Interviewer: What surface does this nanobody cover on its target, the inhibitor I9 domain-containing protein from Verticillium?

Designer: It starts on a hydrophobic patch of strands and an adjoining loop, rich in phenylalanine and edged by acidic side chains. All structures and binding outcomes here come from computation, and none is measured.

Interviewer: The target sequence is: MRFTALFSVAAAVASTLVSAEKYIIFLKKGASIDEYVAKITAVAPAEVTARFDFFNGLAVETEEHTRDSLAAFPEVESVEVDQIITIGDCNTGPC

The starting nanobody, numbered sequentially rather than by an antibody scheme, is: QVQLVQSGGGLVQAGGSLRLSCAASVRLSSLLMMGWYRQAPGKQRELVADITNAGRIKYADSGKGRFTISRDNAKNTVYLQMNRLKPEDTAVYYCHALDRARGYEQAWGQGTQVTVSS

Predicted starting complex, target first:
Amino acid sequence: MRFTALFSVAAAVASTLVSAEKYIIFLKKGASIDEYVAKITAVAPAEVTARFDFFNGLAVETEEHTRDSLAAFPEVESVEVDQIITIGDCNTGPC
Amino acid sequence: QVQLVQSGGGLVQAGGSLRLSCAASVRLSSLLMMGWYRQAPGKQRELVADITNAGRIKYADSGKGRFTISRDNAKNTVYLQMNRLKPEDTAVYYCHALDRARGYEQAWGQGTQVTVSS
């Protein structure tokens, strides 16, 4: 009895081009920005683009983190997406 | 530079209400967030309420349940409705904005005095 194995269709995993998104992270009172940054960068790359000493928070640009992954730490009060399509805007018009 | 022009404020008896207004010189959608801070004599400026571009709102505990922040995008204006005012609410109130286009540059309104008499 002959078993004809059909080849698997190679699902073209569409490599989604992921643009960096900007996030604003609001930390709980007394939380250390530096400790938080160390935690998130240990998980995936993120660039700190601003520190807000007036309130306890920071701005981060990242391709790998999401709102949920940045918010997954107990010292986070909330996370906001700042600019959704920053790279696209520069690609389609003047910056 | 973003300009913030405040209106409202004044003297009111305890239990009364006031509405503060803050008009921005730019569309609110071009700002990361706007908010209200207050400073009593001899104290540091403290958050009262803020609202982000996405519409998320945060209140400080001192005004929660009594104060309401809102915005009118068509008028480029943010409001603070303050109800059931207490003498402890006496302070200078400042409108605040973060401009995302210029490295999160801060802008502040001129301040308005709110005085709550007992």
């Amino acid at each position: 009895m002959r078993f004809t194995a059909l080849f698997s269709v190679a699902a073209a995993v569409a490599s989604t081009l992921v643009s960096a998104e900007k996030y604003i992270i609001f930390l709980k009172k007394g939380a250390s920005i530096d400790e938080y940054v160390a935690k998130i960068t240990a998980v995936a790359p993120a660039e700190v683009t601003a520190r807000f000493d007036f309130f306890n928070g920071l701005a981060v640009e990242t391709e790998e983190h999401t709102r949920d992954s940045l918010a997954a730490f107990p010292e986070v009060e909330s996370v906001e997406v700042d600019q959704i399509i920053t790279i696209g805007d520069c690609n389609t018009g003047p910056c | 530079q973003v300009q913030l022009v405040q209106s409202g404020g004044g003297l009111v008896q305890a239990g009364g209400s006031l509405r503060l207004s803050c008009a921005a010189s730019v569309r609110l959608s071009s700002l990361l967030m706007m908010g209200w801070y207050r400073q009593a004599p001899g104290k540091q400026r403290e958050l009262v309420a803020d609202i982000t571009n996405a519409g998320r709102i945060k209140y400080a505990d001192s005004g929660k349940g009594r104060f309401t922040i809102s915005r009118d995008n068509a008028k480029n204006t943010v409001y603070l409705q303050m109800n059931r005012l207490k003498p402890e609410d006496t302070a200078v109130y400042y409108c605040h904005a973060l401009d995302r286009a210029r490295g999160y540059e801060q802008a502040w309104g001129q301040g308005t005095q709110v005085t709550v008499s007992s």

What holds them together?

Designer: The binder's Leu32, Met33, Leu98 and Tyr104 cover the patch, while its Arg56, Lys58 and Arg100 pair with the target's Glu80, Glu77 and Asp82, respectively. Each trial modifies the incumbent, the best binder so far, which stays unless beaten.

Interviewer: What comes of Met33→Phe, Ala54→Gly and Ala101→Ser?

Designer: Predicted affinity is lower. Met33 in CDR1 originally rests against target Phe26, while the alanines contribute little contact. A rigid ring may fit less well than flexible methionine, but the variant has no reliable pose to confirm that.

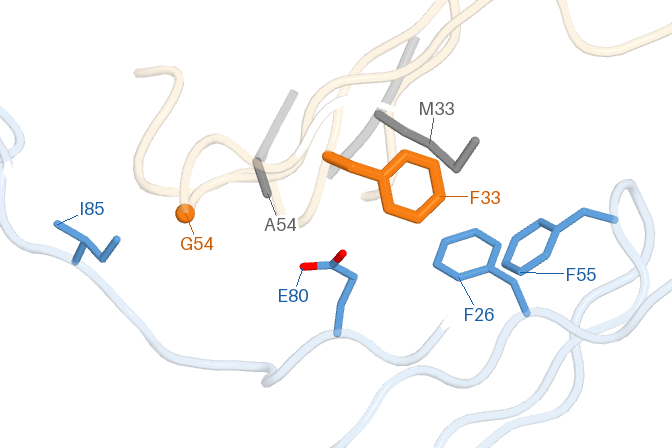
Met33→Phe and Ala54→Gly near target Phe26, Phe55 and Glu80, with old side chains gray, new ones orange and target residues blue. Only one of the repeated predictions is pictured each time, with dashes for its possible hydrogen bonds; the text follows the consensus of the predictions, so the two can differ.

Interviewer: And Arg56→Ser, Arg100→Ala and Tyr104→Gly?

Designer: The predicted effect is strongly negative. The new pose is uncertain, but these small residues cannot recreate two salt bridges, or Tyr104's packing against target Ile24, Ala50, Phe52 and Ala59.

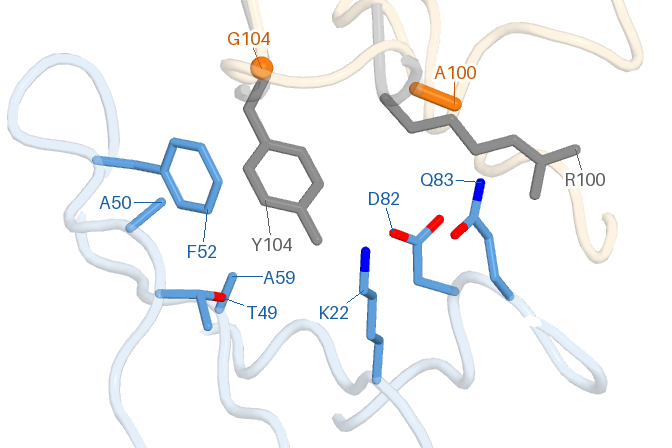
Tyr104→Gly and Arg100→Ala, overlaid on the earlier pose near target Phe52 and Asp82.

Interviewer: What about Thr52→Arg, Arg100→Lys and Tyr104→Arg?

Designer: This variant is predicted to bind much worse. In the incumbent, Thr52 hydrogen-bonds to target Glu80 and Tyr104 to target Asp82. No dependable pose emerges, though positive charge seems a poor substitute for that fit.

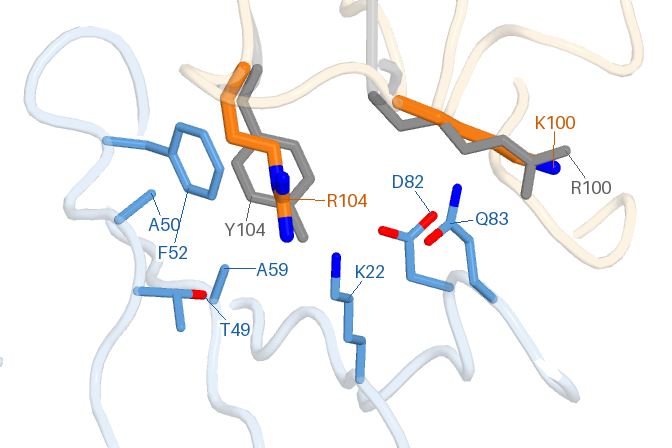
Tyr104→Arg and Arg100→Lys, overlaid on the earlier pose near target Lys22, Phe52 and Asp82.

Interviewer: Suppose Tyr104→Arg comes with Arg56→Ile and Lys58→Leu?

Designer: That is inferior by the score. CDR2 gives up the charges that pair with target Glu80 and Glu77, and CDR3 loses an aromatic ring. With the pose unresolved, either could matter.

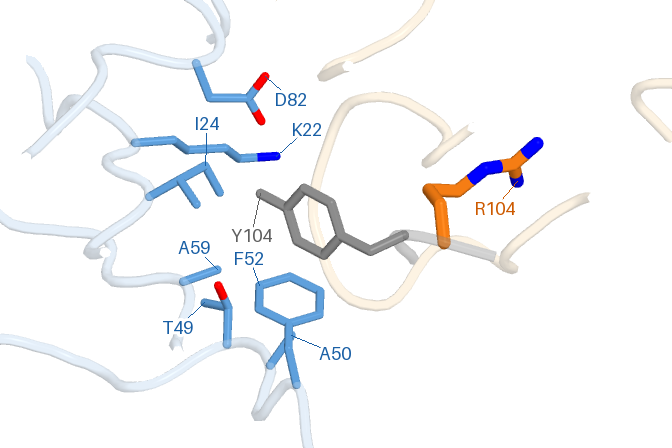
Tyr104→Arg, overlaid on the earlier pose near target Ile24, Phe52 and Asp82.

Interviewer: How do Arg56→Lys, Tyr104→Trp and Gln106→Pro fare?

Designer: They are computed to be unfavorable. Gln106 only grazes target Phe54, but proline could constrain CDR3, and tryptophan may be too bulky for tyrosine's site. Both are guesses, since the binder cannot be placed reliably.

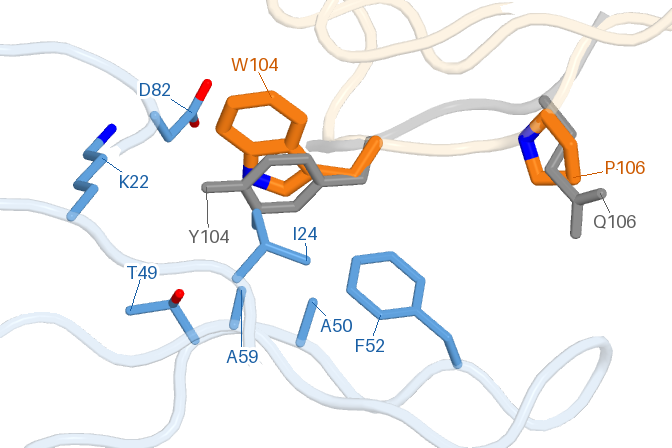
Tyr104→Trp and Gln106→Pro, overlaid on the earlier pose near target Ile24, Phe52 and Asp82.

Interviewer: And Leu32→Tyr, Thr52→Glu and Tyr104→Phe?

Designer: Predicted affinity is far lower. Leu32 originally touches target Ile24 and Asp82, and its successor's contacts are uncertain, as is the whole pose. Glu52 could repel target Glu80, and Phe104 lacks the hydroxyl that bonds to target Asp82.

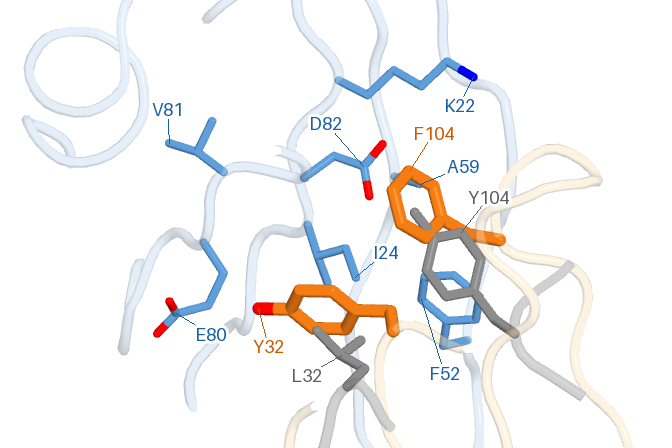
Tyr104→Phe and Leu32→Tyr near target Ile24, Phe52, Glu80 and Asp82.

Interviewer: What if Tyr104→Phe accompanies Arg56→Lys and Arg100→Tyr?

Designer: The predicted effect is sharply negative. No trustworthy pose results, but target Asp82 would lose both its salt bridge to Arg100 and its hydrogen bond to Tyr104.

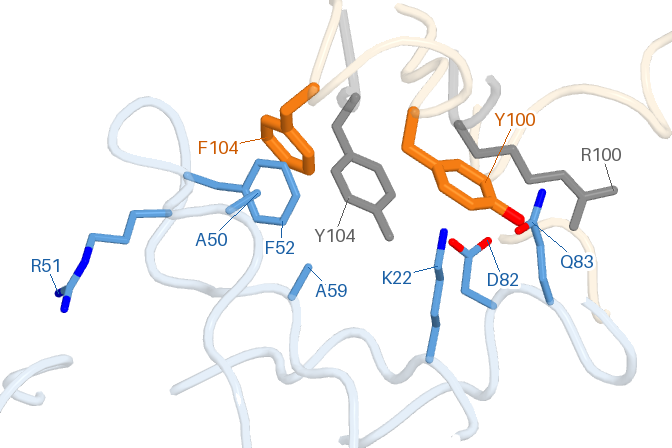
Tyr104→Phe and Arg100→Tyr, overlaid on the earlier pose near target Phe52, Asp82 and Gln83.

Interviewer: How about Leu32→Phe, Ala54→Gly and Asp99→Tyr?

Designer: This design is predicted to bind much better and becomes the incumbent. The pose shifts, and Phe32 keeps leucine's contacts while adding target Phe26, Glu80 and Ile84. Tyr99 reaches target Ile87, where aspartate had no stable partner. Gly54, like alanine, just brushes target Glu80. Broader hydrophobic coverage plausibly helps, although no replacement is isolated, and Arg100 now sits near the target's like-charged Lys22.

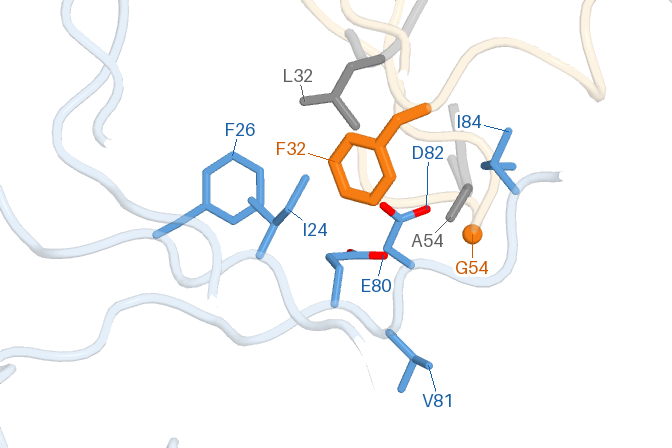
Leu32→Phe and Ala54→Gly near target Ile24, Phe26, Glu80 and Ile84.

Interviewer: From there, what do Met33→Phe, Asn53→Leu and Gln106→Glu do?

Designer: They are far inferior by the score. Met33 spans target Phe26, Phe54 and Phe55, whereas Phe33 misses the target's Phe54. Leu53 loses asparagine's contact with target Ile84, and Arg56 its salt bridge, now with target Glu77. Glu106 still touches target Phe54. Methionine may suit this aromatic cluster better.

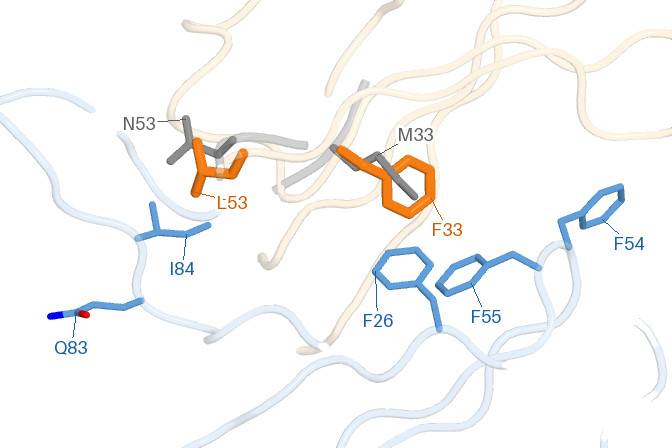
Met33→Phe and Asn53→Leu near target Phe26, Phe54, Phe55 and Ile84.

Interviewer: And Phe32→Leu, Leu98→Tyr and Tyr104→His?

Designer: Predicted affinity is essentially unchanged, so the incumbent stays. Leu32 and His104 cover less of the target, though histidine preserves the hydrogen bond to its Asp82. Tyr98 touches target Phe52 and Phe54, as leucine does. The pose shifts and Arg27 gains a salt bridge with target Asp89, perhaps offsetting the losses.

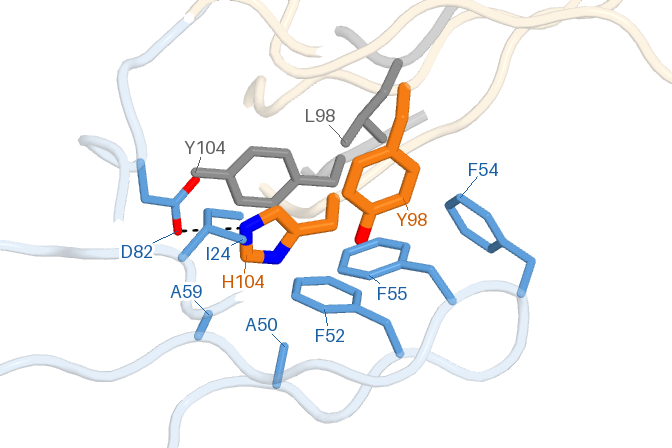
Tyr104→His and Leu98→Tyr near target Phe52, Phe54 and Asp82.

Interviewer: What happens with Leu28→Ile, Asn53→Leu and Gly103→Asn?

Designer: The predicted effect is positive, and all three enter the incumbent. Their own contacts don't explain it: binder positions 28 and 103 have no persistent partner before or after, and Leu53 meets target Ile84 as asparagine did. Elsewhere, Phe32 loses some packing, but Val26, Arg27 and Ser30 in CDR1 engage target Gly88, the latter two through hydrogen bonds to its backbone. The benefit may be indirect.

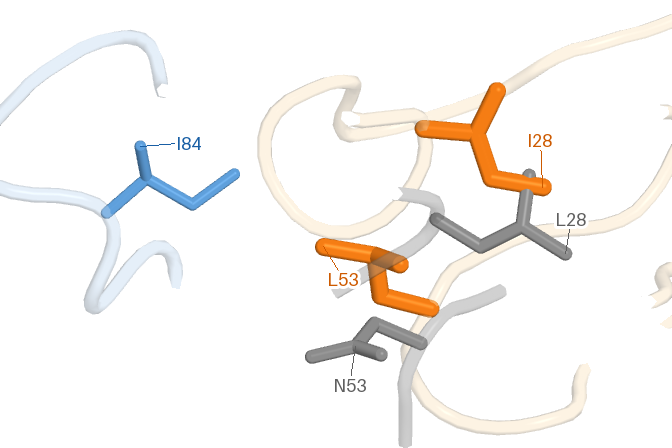
Asn53→Leu and Leu28→Ile, shown with target Ile84.

Interviewer: What about Thr52→Ser, Arg100→Asn and Tyr104→Phe?

Designer: Together they are computed to be highly unfavorable. In a shifted pose, Ser52 retains the hydrogen bond to target Glu80 but not the packing. Asn100 loses arginine's bonds to target Asp82 and the Ile84 backbone. Phe104 keeps only target Ala50 and Phe52, so neither CDR3 position holds the aspartate.

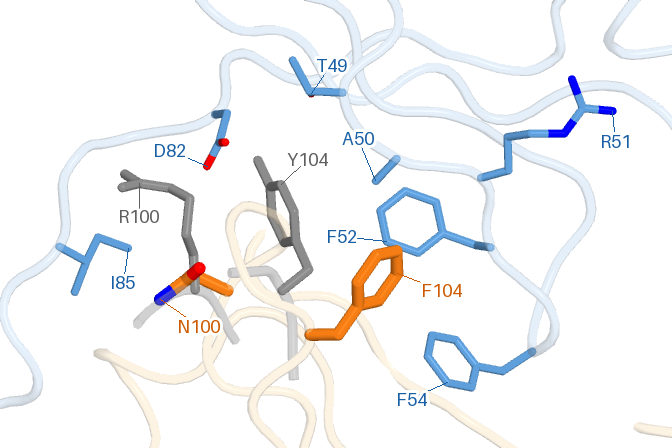
Tyr104→Phe and Arg100→Asn near target Ala50, Phe52 and Asp82.

Interviewer: And Ser29→Leu, Ser30→Lys and Gly54→Ser?

Designer: The variant is predicted to bind far worse. Ser54 adds a hydrogen bond to target Glu80, but Leu29 loses a faint contact with target Ile84, and Lys30 abandons serine's partners, target Ile87 and Gly88. The pose moves and neighboring CDR1 residues release that glycine too, suggesting long side chains fit poorly here.

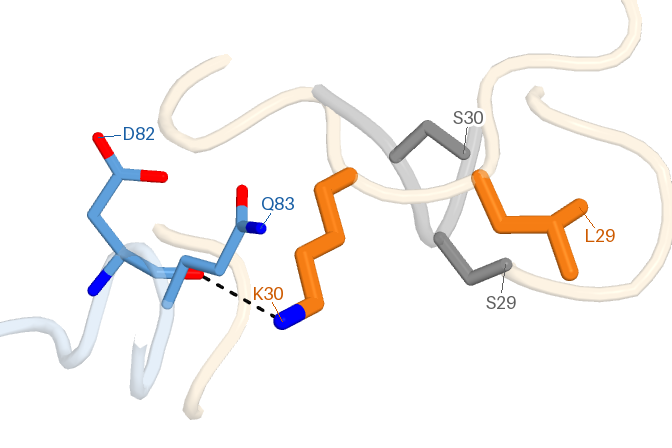
Ser30→Lys and Ser29→Leu near target Asp82 and Gln83, with the old binder overlaid on the new pose.

Interviewer: How do Arg56→Leu, Tyr104→Phe and Gln106→Leu compare?

Designer: Predicted affinity is much lower. Leu56 touches target Glu77 but cannot form arginine's salt bridge. Phe104 keeps all of tyrosine's packing without the hydrogen bond to target Asp82, and Leu106 stays against target Phe54. CDR1 also loses contacts. Packing alone seems insufficient at the acidic rim.

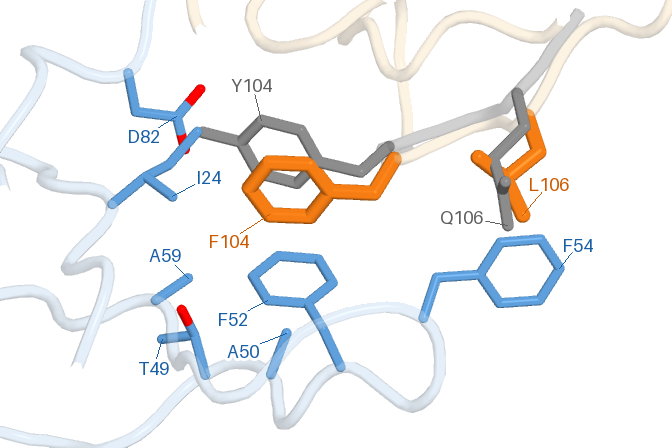
Tyr104→Phe and Gln106→Leu near target Phe52, Phe54 and Asp82.

Interviewer: What of Leu31→Phe, Phe32→Tyr and Tyr99→Asn?

Designer: By the score, that trial is greatly inferior. Leu31 has no regular partner, but Phe32 lies against target Ile24, Phe26 and Glu80, where a hydroxyl may be hard to accommodate. Asn99 gives up the ring that covers target Ile87. An uncertain pose leaves the cause open.

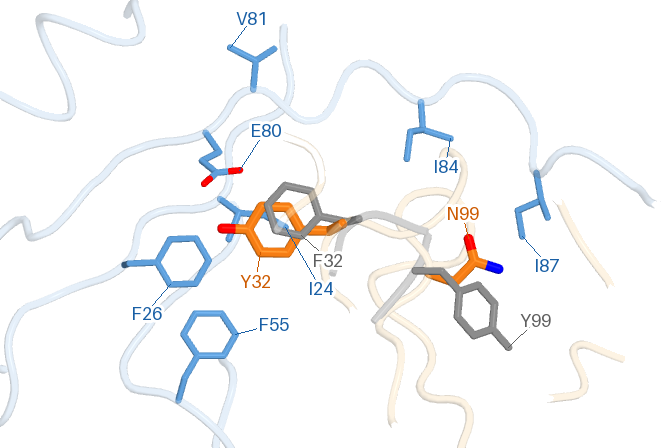
Phe32→Tyr and Tyr99→Asn, overlaid on the earlier pose near target Ile24, Phe26 and Ile87.

Interviewer: And Ser30→Gly, Thr52→Val and Arg56→Asn?

Designer: The predicted effect is heavily negative. Gly30 loses serine's hydrogen bond to target Gly88. Val52 lies against target Phe26 and Glu80 but lacks threonine's hydroxyl, and Asn56 merely skims target Glu77. Each replacement removes a polar link, which probably adds up.

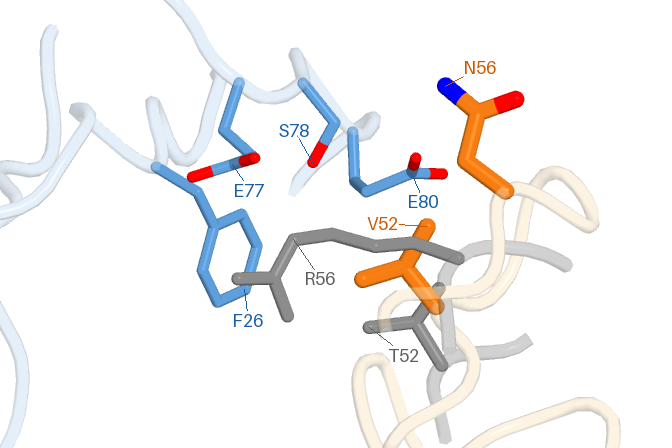
Arg56→Asn and Thr52→Val near target Phe26, Glu77 and Glu80.

Interviewer: What comes of Arg27→Gln, Leu31→Trp and Leu98→Tyr?

Designer: They are computed to be very unfavorable. Tyr98 adds packing with target Phe55 and hydrogen bonds to the backbone of target Asp53 and Phe54. However, the pose shifts, Gln27 loses arginine's bonds to target Gly88 and Pro94, and Ser30 lets go too. Trp31, like leucine, finds no lasting partner. The CDR1 losses may outweigh the local gain.

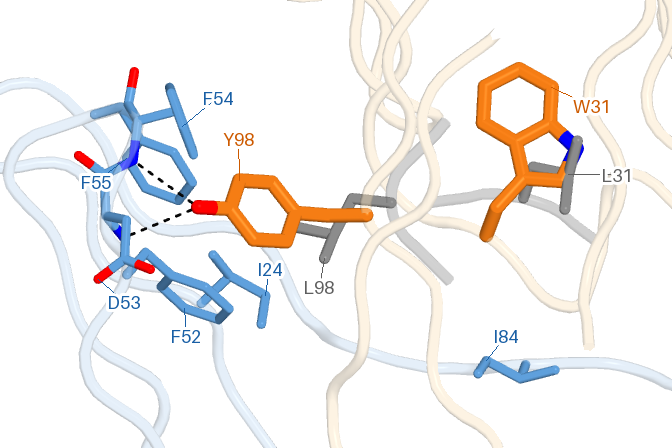
Leu98→Tyr and Leu31→Trp near target Phe52, Asp53, Phe54 and Phe55.

Interviewer: How about Ser30→Tyr, Tyr99→Trp and Arg100→Leu?

Designer: Predicted affinity is far lower. Tyr30 and Trp99 both leave target Ile87 for its Pro94, and CDR1's bonds to target Gly88 disappear. Leu100 touches target Lys22 and Ile85 without arginine's like-charge encounter, but forfeits the salt bridge to target Asp82, apparently a poor trade.

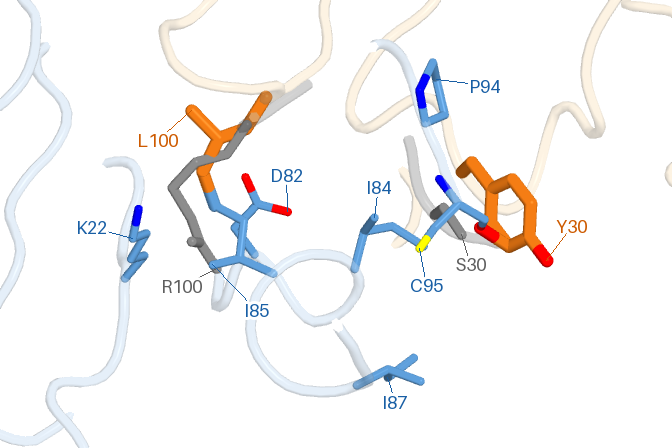
Ser30→Tyr and Arg100→Leu near target Lys22, Asp82, Ile87 and Pro94.

Interviewer: Which design is best overall?

Designer: The one carrying Leu28→Ile, Leu32→Phe, Asn53→Leu, Ala54→Gly, Asp99→Tyr and Gly103→Asn. It is predicted to bind far better than the start, with a confidently modelled interface.

Its sequence is: QVQLVQSGGGLVQAGGSLRLSCAASVRISSLFMMGWYRQAPGKQRELVADITLGGRIKYADSGKGRFTISRDNAKNTVYLQMNRLKPEDTAVYYCHALYRARNYEQAWGQGTQVTVSS

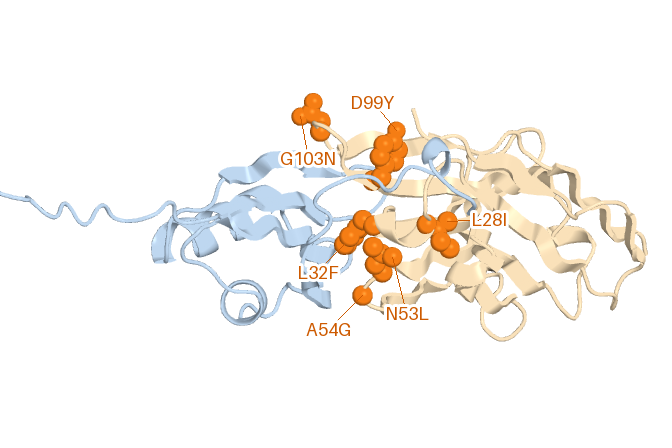
The final complex, with the target pale blue, the binder pale orange and side chains that differ from the start as orange spheres.

Interviewer: What does this target want from a binder?

Designer: The predictions favor hydrophobic coverage with polar anchors around it, though grouped replacements make individual preferences tentative. The binder's aromatic Phe32, flexible Met33 and nonpolar Leu98 cover the patch formed by target Ile24, Phe26, Phe52, Phe54 and Phe55, while Tyr99 covers target Ile87. Binder position 104 suits a ring that also hydrogen-bonds to target Asp82: tyrosine, or possibly histidine.

At the rim, they favor positive Arg56 and Arg100 opposite target Glu77 and Asp82, and Thr52's hydroxyl opposite target Glu80. In CDR1, Arg27 and the small, polar Ser30 hold the target's backbone at Gly88. The predictions argue against stripping those charges or hydroxyls, putting bulk at binder position 30, or gaining local contacts at the cost of CDR1's hold on that loop.